# Replacements in an antibody Fv against a PKD domain of human polycystin-1

Target PKD domain: GWLMVAASPNPAAVNTSVTLSAELAGGSGVVYTWSLEEGLSWETSEPFTTHSFPTPGLHLVTMTAGNPLGSANATVEVDVQVPVSGL

Starting Fv, heavy chain (HC) and light chain (LC): VH: QVQLVQSGAEVKKPGSSVKVSCKASGYTSTYQVISWVRQAPGQGLEYLGYIDIEHGHKNYNDKFKGRVTITADKSTSTAYMELSSLRSEDTAVYYCARIAFTDENGGIDVWGQGTMVTVSS VL: DVVMTQSPLSLPVTLGQPASISCRSSQSLVYSNGTILLYWFQQRPGQSPRRLIYKGSNRDSGVPDRFSGSGSGTDFTLKISRVEAEDVGVYYCMQTVTTPFTFGQGTKLEIK

The predicted pose of the binder on its target:
């Protein structure tokens, strides 16, 4: 069994939608919990969610996949940047 | 400065519902995360849930599952908390509070003035 | 749920003397990148709570430097180096490592 979380696009621009995706080898009745270092978390029944980041920098996202028999987590760093502008 | 201004006090009968509003003023960011916390007379603080207005993410304390509904109107920067099937033990001051999302902060950083909800027959 | 346990629940203090409030959690409050998701609030009589300390040890803007937060893992402390009359109120710790967010029971600080 294998558990991963991915972010796309990554790097991402500030205030643009990032899709966070869970990948796991198996499991049934899975609840996905998405946690941010800002102290937010939410649950989905789907193995994906979307989020946009208002500040540049490295944002660590933790995904926990669980059912009544157990849980596991994985992390991804989302590199959020301000797009280049100028002459 | 961000301020959170809540709707006024309510007196309700058991079995009814209450809806409390929380308007952000002085707020210039589109990223708004509003939590709800209550405090019964002489008691401590109890988390009810939050809404991330920008993304639609919600979180509810399972203790209140089925009785609490948190919604928002992004265009007016206003969040709402509705508690149904009221009981006398729901008598409390209800606070809205902003969750900070900067790298220097975090957790709840701004509180509304509170809304007293009294449930009595 | 993460249980947050404060002690003492009642804290009478002589003006000018130090005060110390303990908060213990039923599990680690350290996020996977090392960030401590522990916060301290002050609630003066008749007022809304006010954040004093964020992320374990960081003082909010406008909070006097006589307030300090410390701790690691599951054990945290709020200290007031010299208590002043304006410090009367109830102090709460809160965690946001997982939902629901949970608070300690509160510590009522009084001047004796």
């Amino acid at each position: 069994g294998w558990l991963m979380v991915a972010a796309s696009p990554n790097p991402a621009a500030v205030n643009t939608s990032v899709t966070l995706s869970a990948e796991l080898a198996g499991g049934s009745g899975v609840v996905y919990t998405w946690s941010l270092e800002e102290g937010l978390s939410w649950e989905t029944s789907e193995p994906f969610t979307t989020h946009s980041f208002p500040t540049p920098g490295l944002h660590l996202v933790t995904m926990t996949a669980g059912n009544p028999l157990g849980s596991a987590n994985a992390t991804v760093e989302v590199d959020v940047q301000v797009p280049v502008s100028g002459l | 400065q961000v301020q959170l201004v809540q709707s006024g006090a309510e007196v309700k009968k058991p079995g009814s519902s209450v809806k409390v509003s929380c308007k952000a003023s002085g707020y210039t960011s589109t990223y708004q995360v509003i939590s709800w916390v209550r405090q019964a007379p002489g008691q401590g603080l109890e988390y009810l849930g939050y809404i991330d207005i920008e993304h639609g993410h919600k979180n509810y304390n399972d203790k209140f599952k089925g009785r609490v509904t948190i919604t928002a109107d992004k265009s007016t920067s206003t969040a709402y908390m509705e508690l149904s099937s009221l009981r006398s033990e729901d008598t409390a001051v209800y606070y809205c509070a902003r969750i900070a999302f900067t790298d220097e902060n975090g957790g709840i950083d701004v509180w509304g003035q509170g809304t007293m909800v009294t449930v009595s027959s | 749920d993460v249980v947050m346990t404060q002690s003492p629940l009642s804290l009478p203090v002589t003006l000018g003397q130090p005060a110390s409030i303990s908060c213990r959690s039923s599990q680690s409050l350290v996020y996977s990148n090392g960030t401590i998701l522990l916060y301290w609030f002050q609630q003066r009589p008749g007022q809304s709570p006010r954040r004093l300390i964020y992320k374990g040890s960081n003082r909010d803007s406008g909070v006097p430097d006589r307030f300090s937060g410390s701790g690691s893992g599951t054990d945290f402390t709020l200290k007031i180096s010299r208590v002043e009359a304006e410090d009367v109120g109830v102090y709460y710790c809160m965690q946001t490592v997982t939902t629901p967010f949970t608070f300690g029971q509160g510590t009522k600080l009084e001047i004796k």

Numbering is sequential along each chain, and residues without an HC or LC label belong to the target. The site centred on Ser35 to Trp42, including an acidic loop at Glu37 and Glu38, flanked by Thr49 to Thr62. The HC covered Leu40, Trp42 and Thr50 to Pro54, while the LC met Glu37, Gly39 and Leu60.

All structures and binding effects here were computed, not measured. Each mutant was compared with the best design so far, called the reference.

## HC His55Glu and LC Ser32Pro

HC His55, in CDR-H2, lay against His51 and hydrogen-bonded to Ser52; LC Ser32 grazed Leu60, Thr62 and Thr75. Predicted binding was improved, and this mutant became the reference. HC Glu55 kept the histidine's contacts and added a bond to Thr50, suggesting that a carboxylate suits these hydroxyls. LC Pro32 may have stiffened CDR-L1.

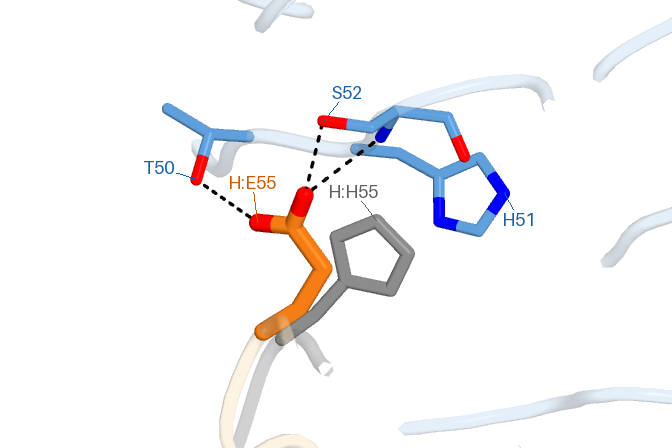
HC His55Glu is shown near Thr50, His51 and Ser52, with the old side chain gray, the new orange and target residues blue. Each close-up shows one of several predicted models, with close polar atoms joined by dashes; only those that persist from model to model count as bonds in the text.

## HC Tyr31Gln, HC Asp103Ala and LC Thr35Arg

HC Tyr31 touched Leu40, His51 and Pro54; HC Asp103 skimmed Thr55, and LC Thr35 skimmed Glu37. Predicted binding was essentially unchanged, so the reference stayed. LC Arg35 formed a salt bridge with Glu37, perhaps offsetting lost aromatic packing, since HC Gln31 met only Ser52.

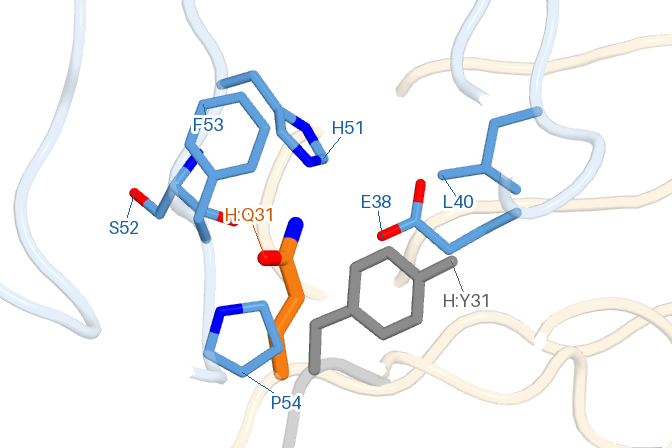
HC Tyr31Gln is shown with Leu40, His51, Ser52 and Pro54.

## HC Tyr50Trp and HC His57Leu

HC Tyr50 and HC His57 rested on Leu40 and Trp42 and bonded to the backbones of Ser41 and Thr50, respectively. The calculation strongly disfavored the pair. The Fv could not be placed reliably, possibly because both polar anchors were disrupted.

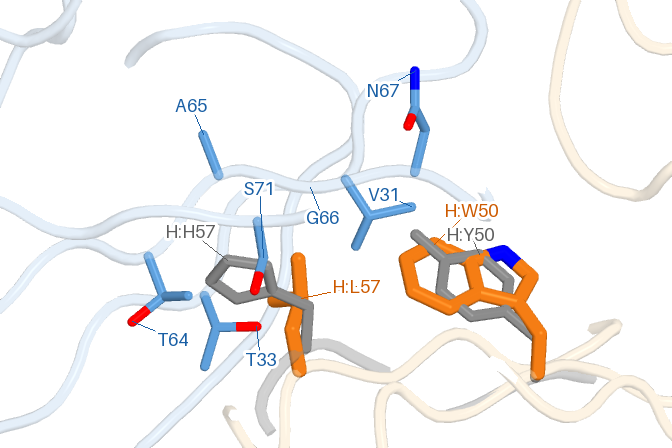
HC Tyr50Trp and HC His57Leu appear near Val31, Thr33 and Thr64 to Asn67, with the old binder overlaid on the new pose.

## HC Glu55Ser and HC Thr102Asp

HC Glu55 bonded to Thr50 and Ser52, while HC Thr102, in CDR-H3, met Pro54 and Thr55. Predicted binding was sharply reduced. No dependable pose emerged; serine may be too short to bridge the hydroxyls, but neither replacement was isolated.

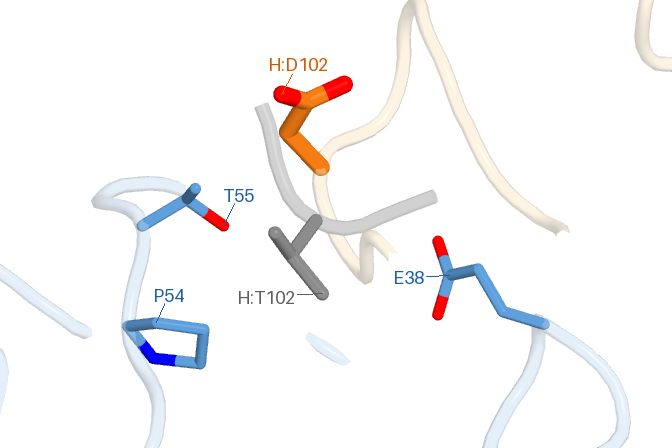
HC Thr102Asp is shown with Glu38, Pro54 and Thr55.

## HC Asp103Leu and LC Tyr31Thr

HC Asp103 hardly reached Thr55, whereas LC Tyr31 lay across Leu36, Glu37 and Leu60 and bonded to Ser35, Leu60 and Thr62. The modelled interface deteriorated. The pose shifted, and LC Thr31 held only Glu37. Losing the ring probably outweighed the new packing of HC Leu103 along Gly57 to His59.

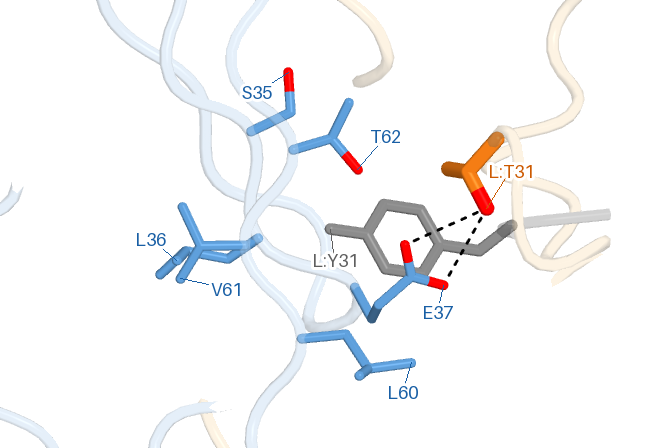
LC Tyr31Thr is shown with Ser35 to Glu37 and Leu60 to Thr62.

## LC Pro32Ser and LC Thr96Ser

LC Pro32 brushed Leu60 and Thr62, and LC Thr96 brushed Glu38 and Gly39. The mutant was inferior by the score. LC Ser96 gained bonds to the Glu38 and Gly39 backbones, but HC Tyr31 lost its packing. A looser CDR-L1 may also have contributed.

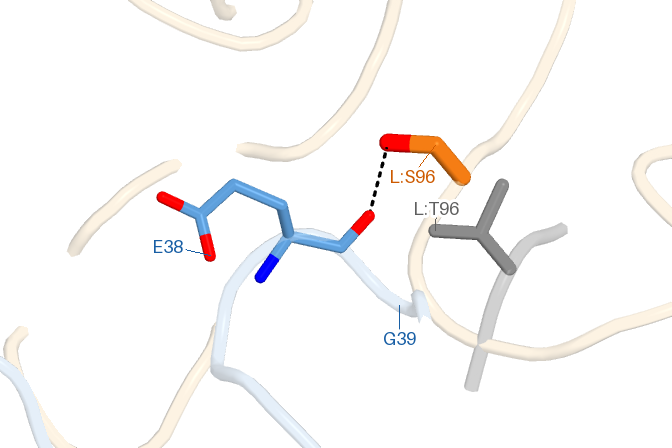
LC Thr96Ser appears beside Glu38 and Gly39.

## HC Thr102Asp and HC Asp103Arg

HC Thr102 sat on Pro54 and bonded through its backbone to Thr55, which HC Asp103 grazed. The calculation showed no clear preference, and the reference stood. HC Asp102 touched Thr55, and HC Arg103 stretched along Gly57 to His59. Contacts lost by HC Tyr31 at Leu40 and His51 may have cancelled any gain.

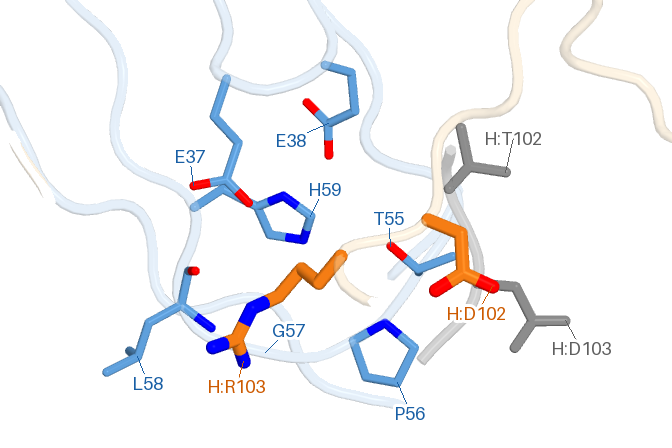
HC Thr102Asp and HC Asp103Arg appear near Thr55 to His59, with the old binder overlaid on the new pose.

## HC Glu55Tyr, LC Pro32Ala and LC Thr96Asn

HC Glu55 bridged Thr50 and Ser52; LC Pro32 and LC Thr96 made glancing contacts around Leu60 and Gly39. Together the replacements were expected to hurt badly. Without a trustworthy pose, contacts could not show which was responsible.

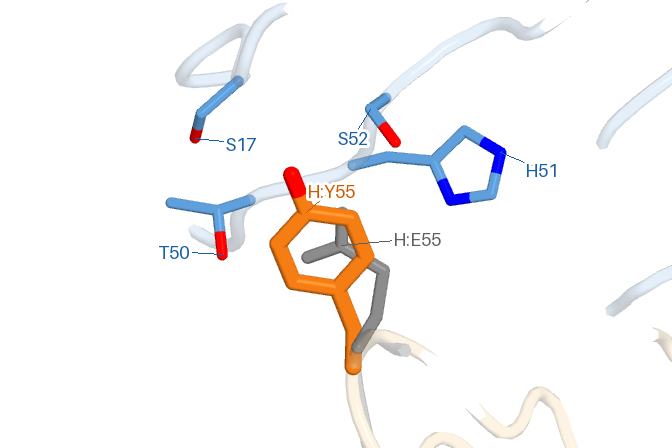
HC Glu55Tyr is shown with Ser17 and Thr50 to Ser52.

## HC Phe101Leu and LC Thr99Met

HC Phe101 only brushed Glu38, as LC Thr99 did Ser41. The modelled interface improved, and both replacements entered the reference. HC Leu101 settled against Glu38 and Leu40, while LC Met99 stayed peripheral. The smaller hydrophobic side chain may have fitted more snugly.

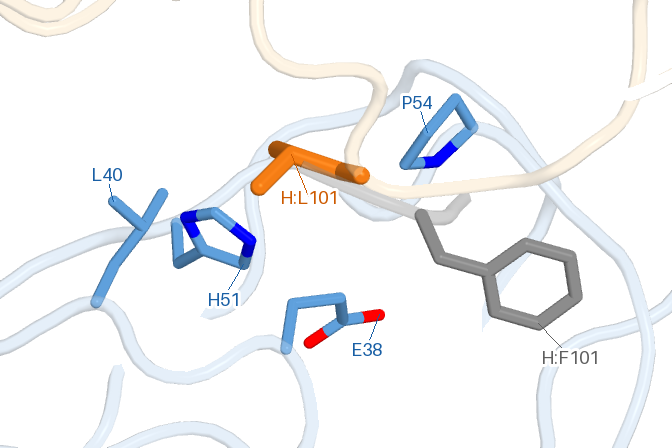
HC Phe101Leu is shown with Glu38, Leu40, His51 and Pro54.

## HC His57Asn and HC Asp103Lys

HC His57 bonded to Trp42 and the Thr50 backbone; HC Asp103 had no lasting partner. Predicted binding stayed about level, and neither replacement was kept. HC Asn57 retained Trp42 packing and the Thr50 bond. HC Lys103 paired with Glu37 and lined Gly57 to His59, perhaps offset by losses at Ser41, Ser52 and Glu38.

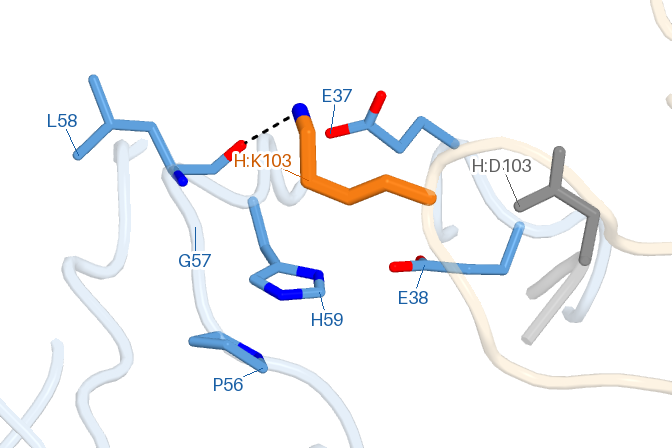
HC Asp103Lys appears near Glu37 and Gly57 to His59, with the old binder overlaid on the new pose.

## HC His57Gln and LC Tyr31Asn

HC His57 held Trp42 and Thr50, and LC Tyr31 spanned the strands carrying Leu36 and Leu60. Predicted binding was reduced. HC Gln57 kept both partners, but LC Asn31 scarcely reached Glu37 and the pose moved. A small polar residue again seemed unable to stand in for this tyrosine.

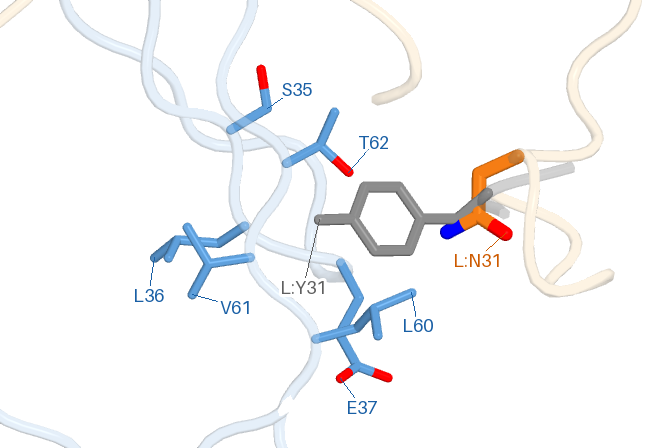
LC Tyr31Asn is shown with Ser35 to Glu37 and Leu60 to Thr62.

## HC Gln32Ala and LC Phe101Asn

HC Gln32 grazed Ser52, and LC Phe101, in CDR-L3, covered Gly39 and Leu40. The mutant was comparable by the score, leaving the reference in place. Both positions lost contact, but HC Ile99 met Leu40 and HC Tyr31 met Pro54, possibly compensating.

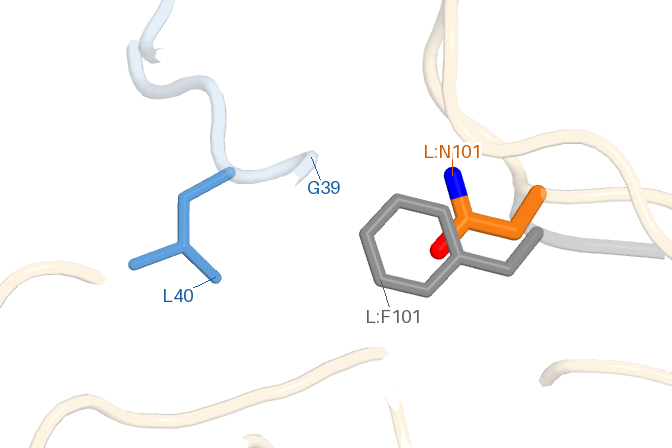
LC Phe101Asn appears beside Gly39 and Leu40.

## HC Leu101Phe and LC Leu37Thr

HC Leu101 lay against Glu38 and Leu40; LC Leu37 lightly touched Glu37 and Gly39. This pair was disfavored by the calculation. HC Phe101 kept the same partners and LC Thr37 grazed Glu38, so direct contacts explained little, although LC Tyr31 lost its packing against Leu36.

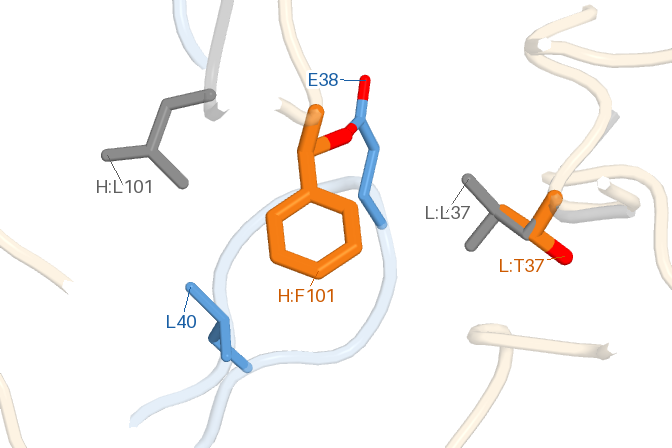
HC Leu101Phe and LC Leu37Thr appear near Glu38 and Leu40, with the old binder overlaid on the new pose.

## HC Leu101Tyr and LC Phe101Leu

HC Leu101 and LC Phe101 together covered Glu38 to Leu40. Predicted binding was probably reduced. HC Tyr101 reached further, to Leu36, His51 and Pro54, while LC Leu101 only skimmed Gly39. CDR-H2 lost bonds to Thr50, Trp42 and Ser41, perhaps displaced by the added bulk.

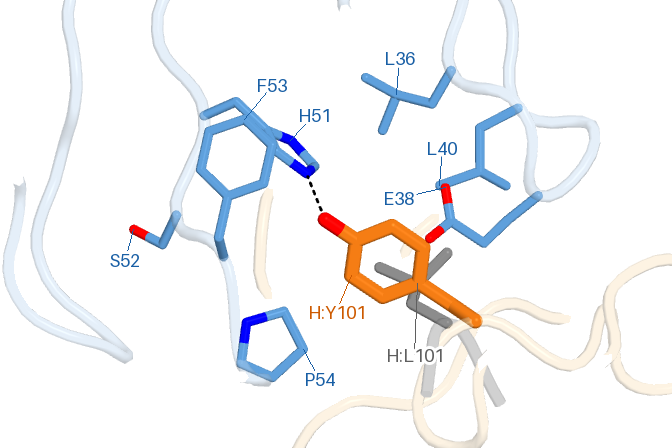
HC Leu101Tyr is shown with Leu36, Glu38, Leu40, His51 and Pro54.

## HC Val33Ala, HC Glu55Pro and LC Asn33Ser

HC Val33 touched Leu40, HC Glu55 bonded to Thr50 and Ser52, and LC Asn33 met Glu37 and Leu60. The combination was expected to hurt. HC Ala33 still reached Leu40 and LC Ser33 still bonded to Glu37, but HC Pro55 made no hydrogen bonds to the target, the likeliest cost.

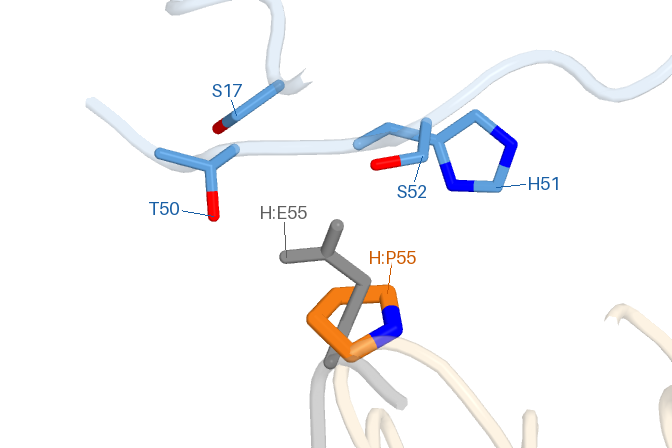
HC Glu55Pro is shown with Ser17 and Thr50 to Ser52.

## HC His57Asn and LC Asn33Ser

HC His57 engaged Trp42 and the Thr50 backbone; LC Asn33 bonded to Glu37 and leaned on Leu60. Slightly superior by the score, this mutant became the reference. HC Asn57 added a bond to Thr49, HC Glu55 reached Ser17, and LC Ser33 kept Glu37. The wider CDR-H2 network may explain the small gain.

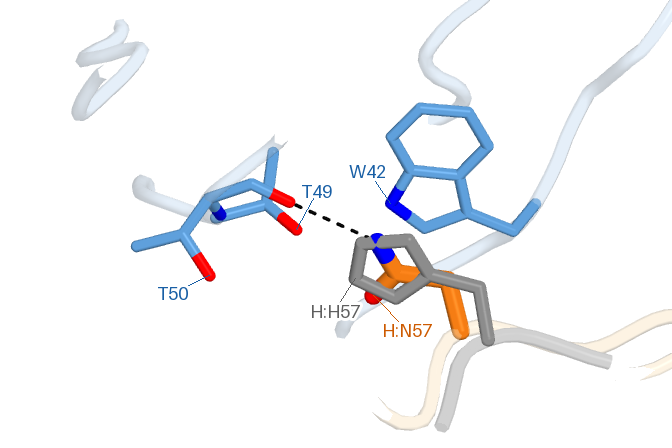
HC His57Asn is shown with Trp42, Thr49 and Thr50.

## HC Thr30Leu and HC Glu55Tyr

HC Thr30 bonded to Asn15, and HC Glu55 to Ser17, Thr50 and Ser52. Predicted binding hardly moved, and the reference was retained. HC Leu30 still touched Asn15. HC Tyr55 covered Thr50 to Ser52 and bonded to Ser52, suggesting that tyrosine alone did not explain the earlier loss of a reliable pose.

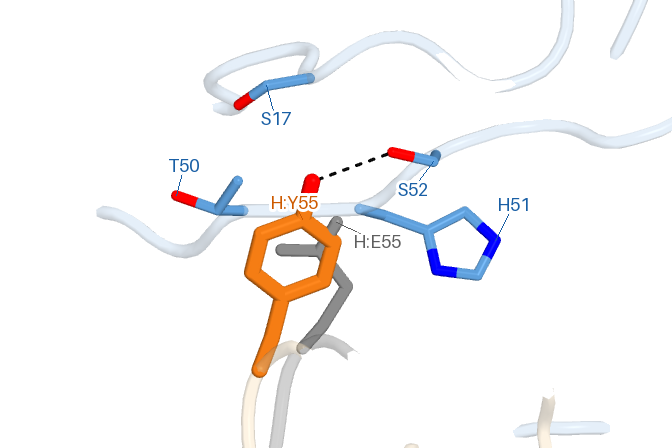
HC Glu55Tyr appears beside Ser17 and Thr50 to Ser52.

## HC Thr102Asp, HC Asp103Lys and LC Thr35Ser

HC Thr102 rested on Pro54, HC Asp103 lacked a stable contact, and LC Thr35 grazed Glu37. The calculation favored this mutant, which became the reference. HC Asp102 met Thr55, HC Lys103 lay along Gly57 to His59, and LC Ser35 bonded to Glu37. The backbones of HC Lys103 and HC Gly107 bonded to Glu38, so fuller engagement of the acidic loop plausibly helped.

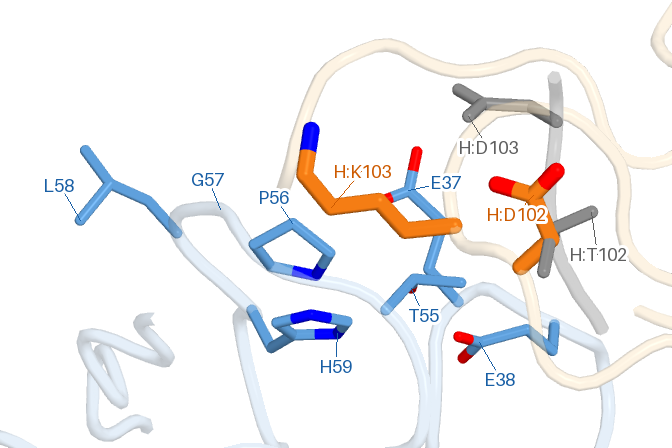
HC Thr102Asp and HC Asp103Lys appear near Glu38 and Thr55 to His59, with the old binder overlaid on the new pose.

## HC Ser29Tyr and HC Glu55Pro

HC Ser29 had no persistent target contact, while HC Glu55 bonded to Ser17, Thr50 and Ser52. The modelled interface deteriorated. HC Tyr29 found no partner and HC Pro55 merely brushed Thr50, again pointing to lost hydrogen bonds.

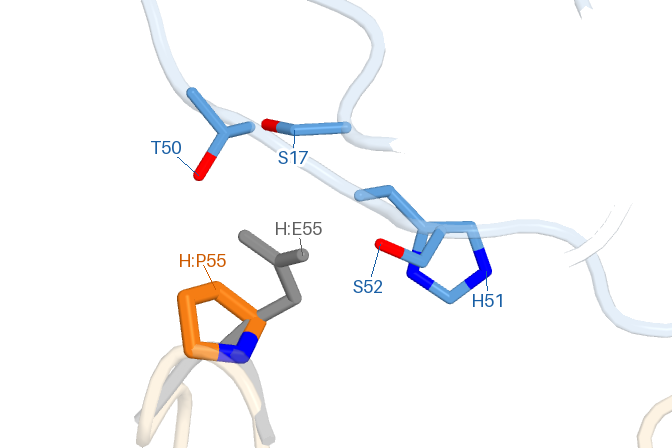
HC Glu55Pro appears beside Ser17 and Thr50 to Ser52.

## The final design and what the target favors

The best design carried HC His55Glu, HC His57Asn, HC Phe101Leu, HC Thr102Asp and HC Asp103Lys, with LC Ser32Pro, LC Asn33Ser, LC Thr35Ser and LC Thr99Met. Its predicted binding was greatly improved over the start, and its interface was modelled with confidence.

Final Fv: VH: QVQLVQSGAEVKKPGSSVKVSCKASGYTSTYQVISWVRQAPGQGLEYLGYIDIEEGNKNYNDKFKGRVTITADKSTSTAYMELSSLRSEDTAVYYCARIALDKENGGIDVWGQGTMVTVSS VL: DVVMTQSPLSLPVTLGQPASISCRSSQSLVYPSGSILLYWFQQRPGQSPRRLIYKGSNRDSGVPDRFSGSGSGTDFTLKISRVEAEDVGVYYCMQTVTMPFTFGQGTKLEIK

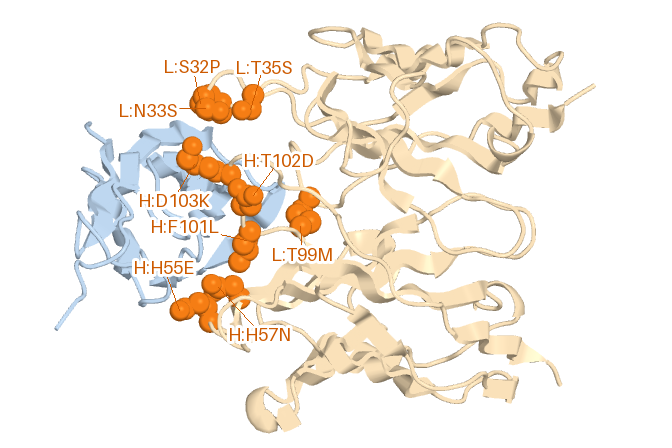
The final complex is shown with the target pale blue, the binder pale orange and the replaced side chains as orange spheres.

Because replacements came in groups, preferences at single positions remain inferences. The predictions favored LC Tyr31 as an aromatic, hydrogen-bonding bridge between the Leu36 and Leu60 strands, with LC Pro32 beside it. In CDR-H2 they favored hydrogen-bonding side chains: HC Tyr50 at Ser41, HC Glu55 among Ser17, Thr50 and Ser52, and HC Asn57 at Trp42. Leu40 was best matched by aliphatic residues such as HC Val33 and HC Leu101. Around the acidic loop, the preferred combination placed small hydroxyls, LC Ser33 and LC Ser35, at Glu37 and the long HC Lys103 along Gly57 to His59.

The predictions disfavored mutants with a small residue at LC position 31, serine or proline at HC position 55, or tryptophan and leucine together at HC positions 50 and 57, and more tentatively those with an aromatic ring at HC position 101. New salt bridges or extra packing often brought no predicted gain when existing contacts were lost.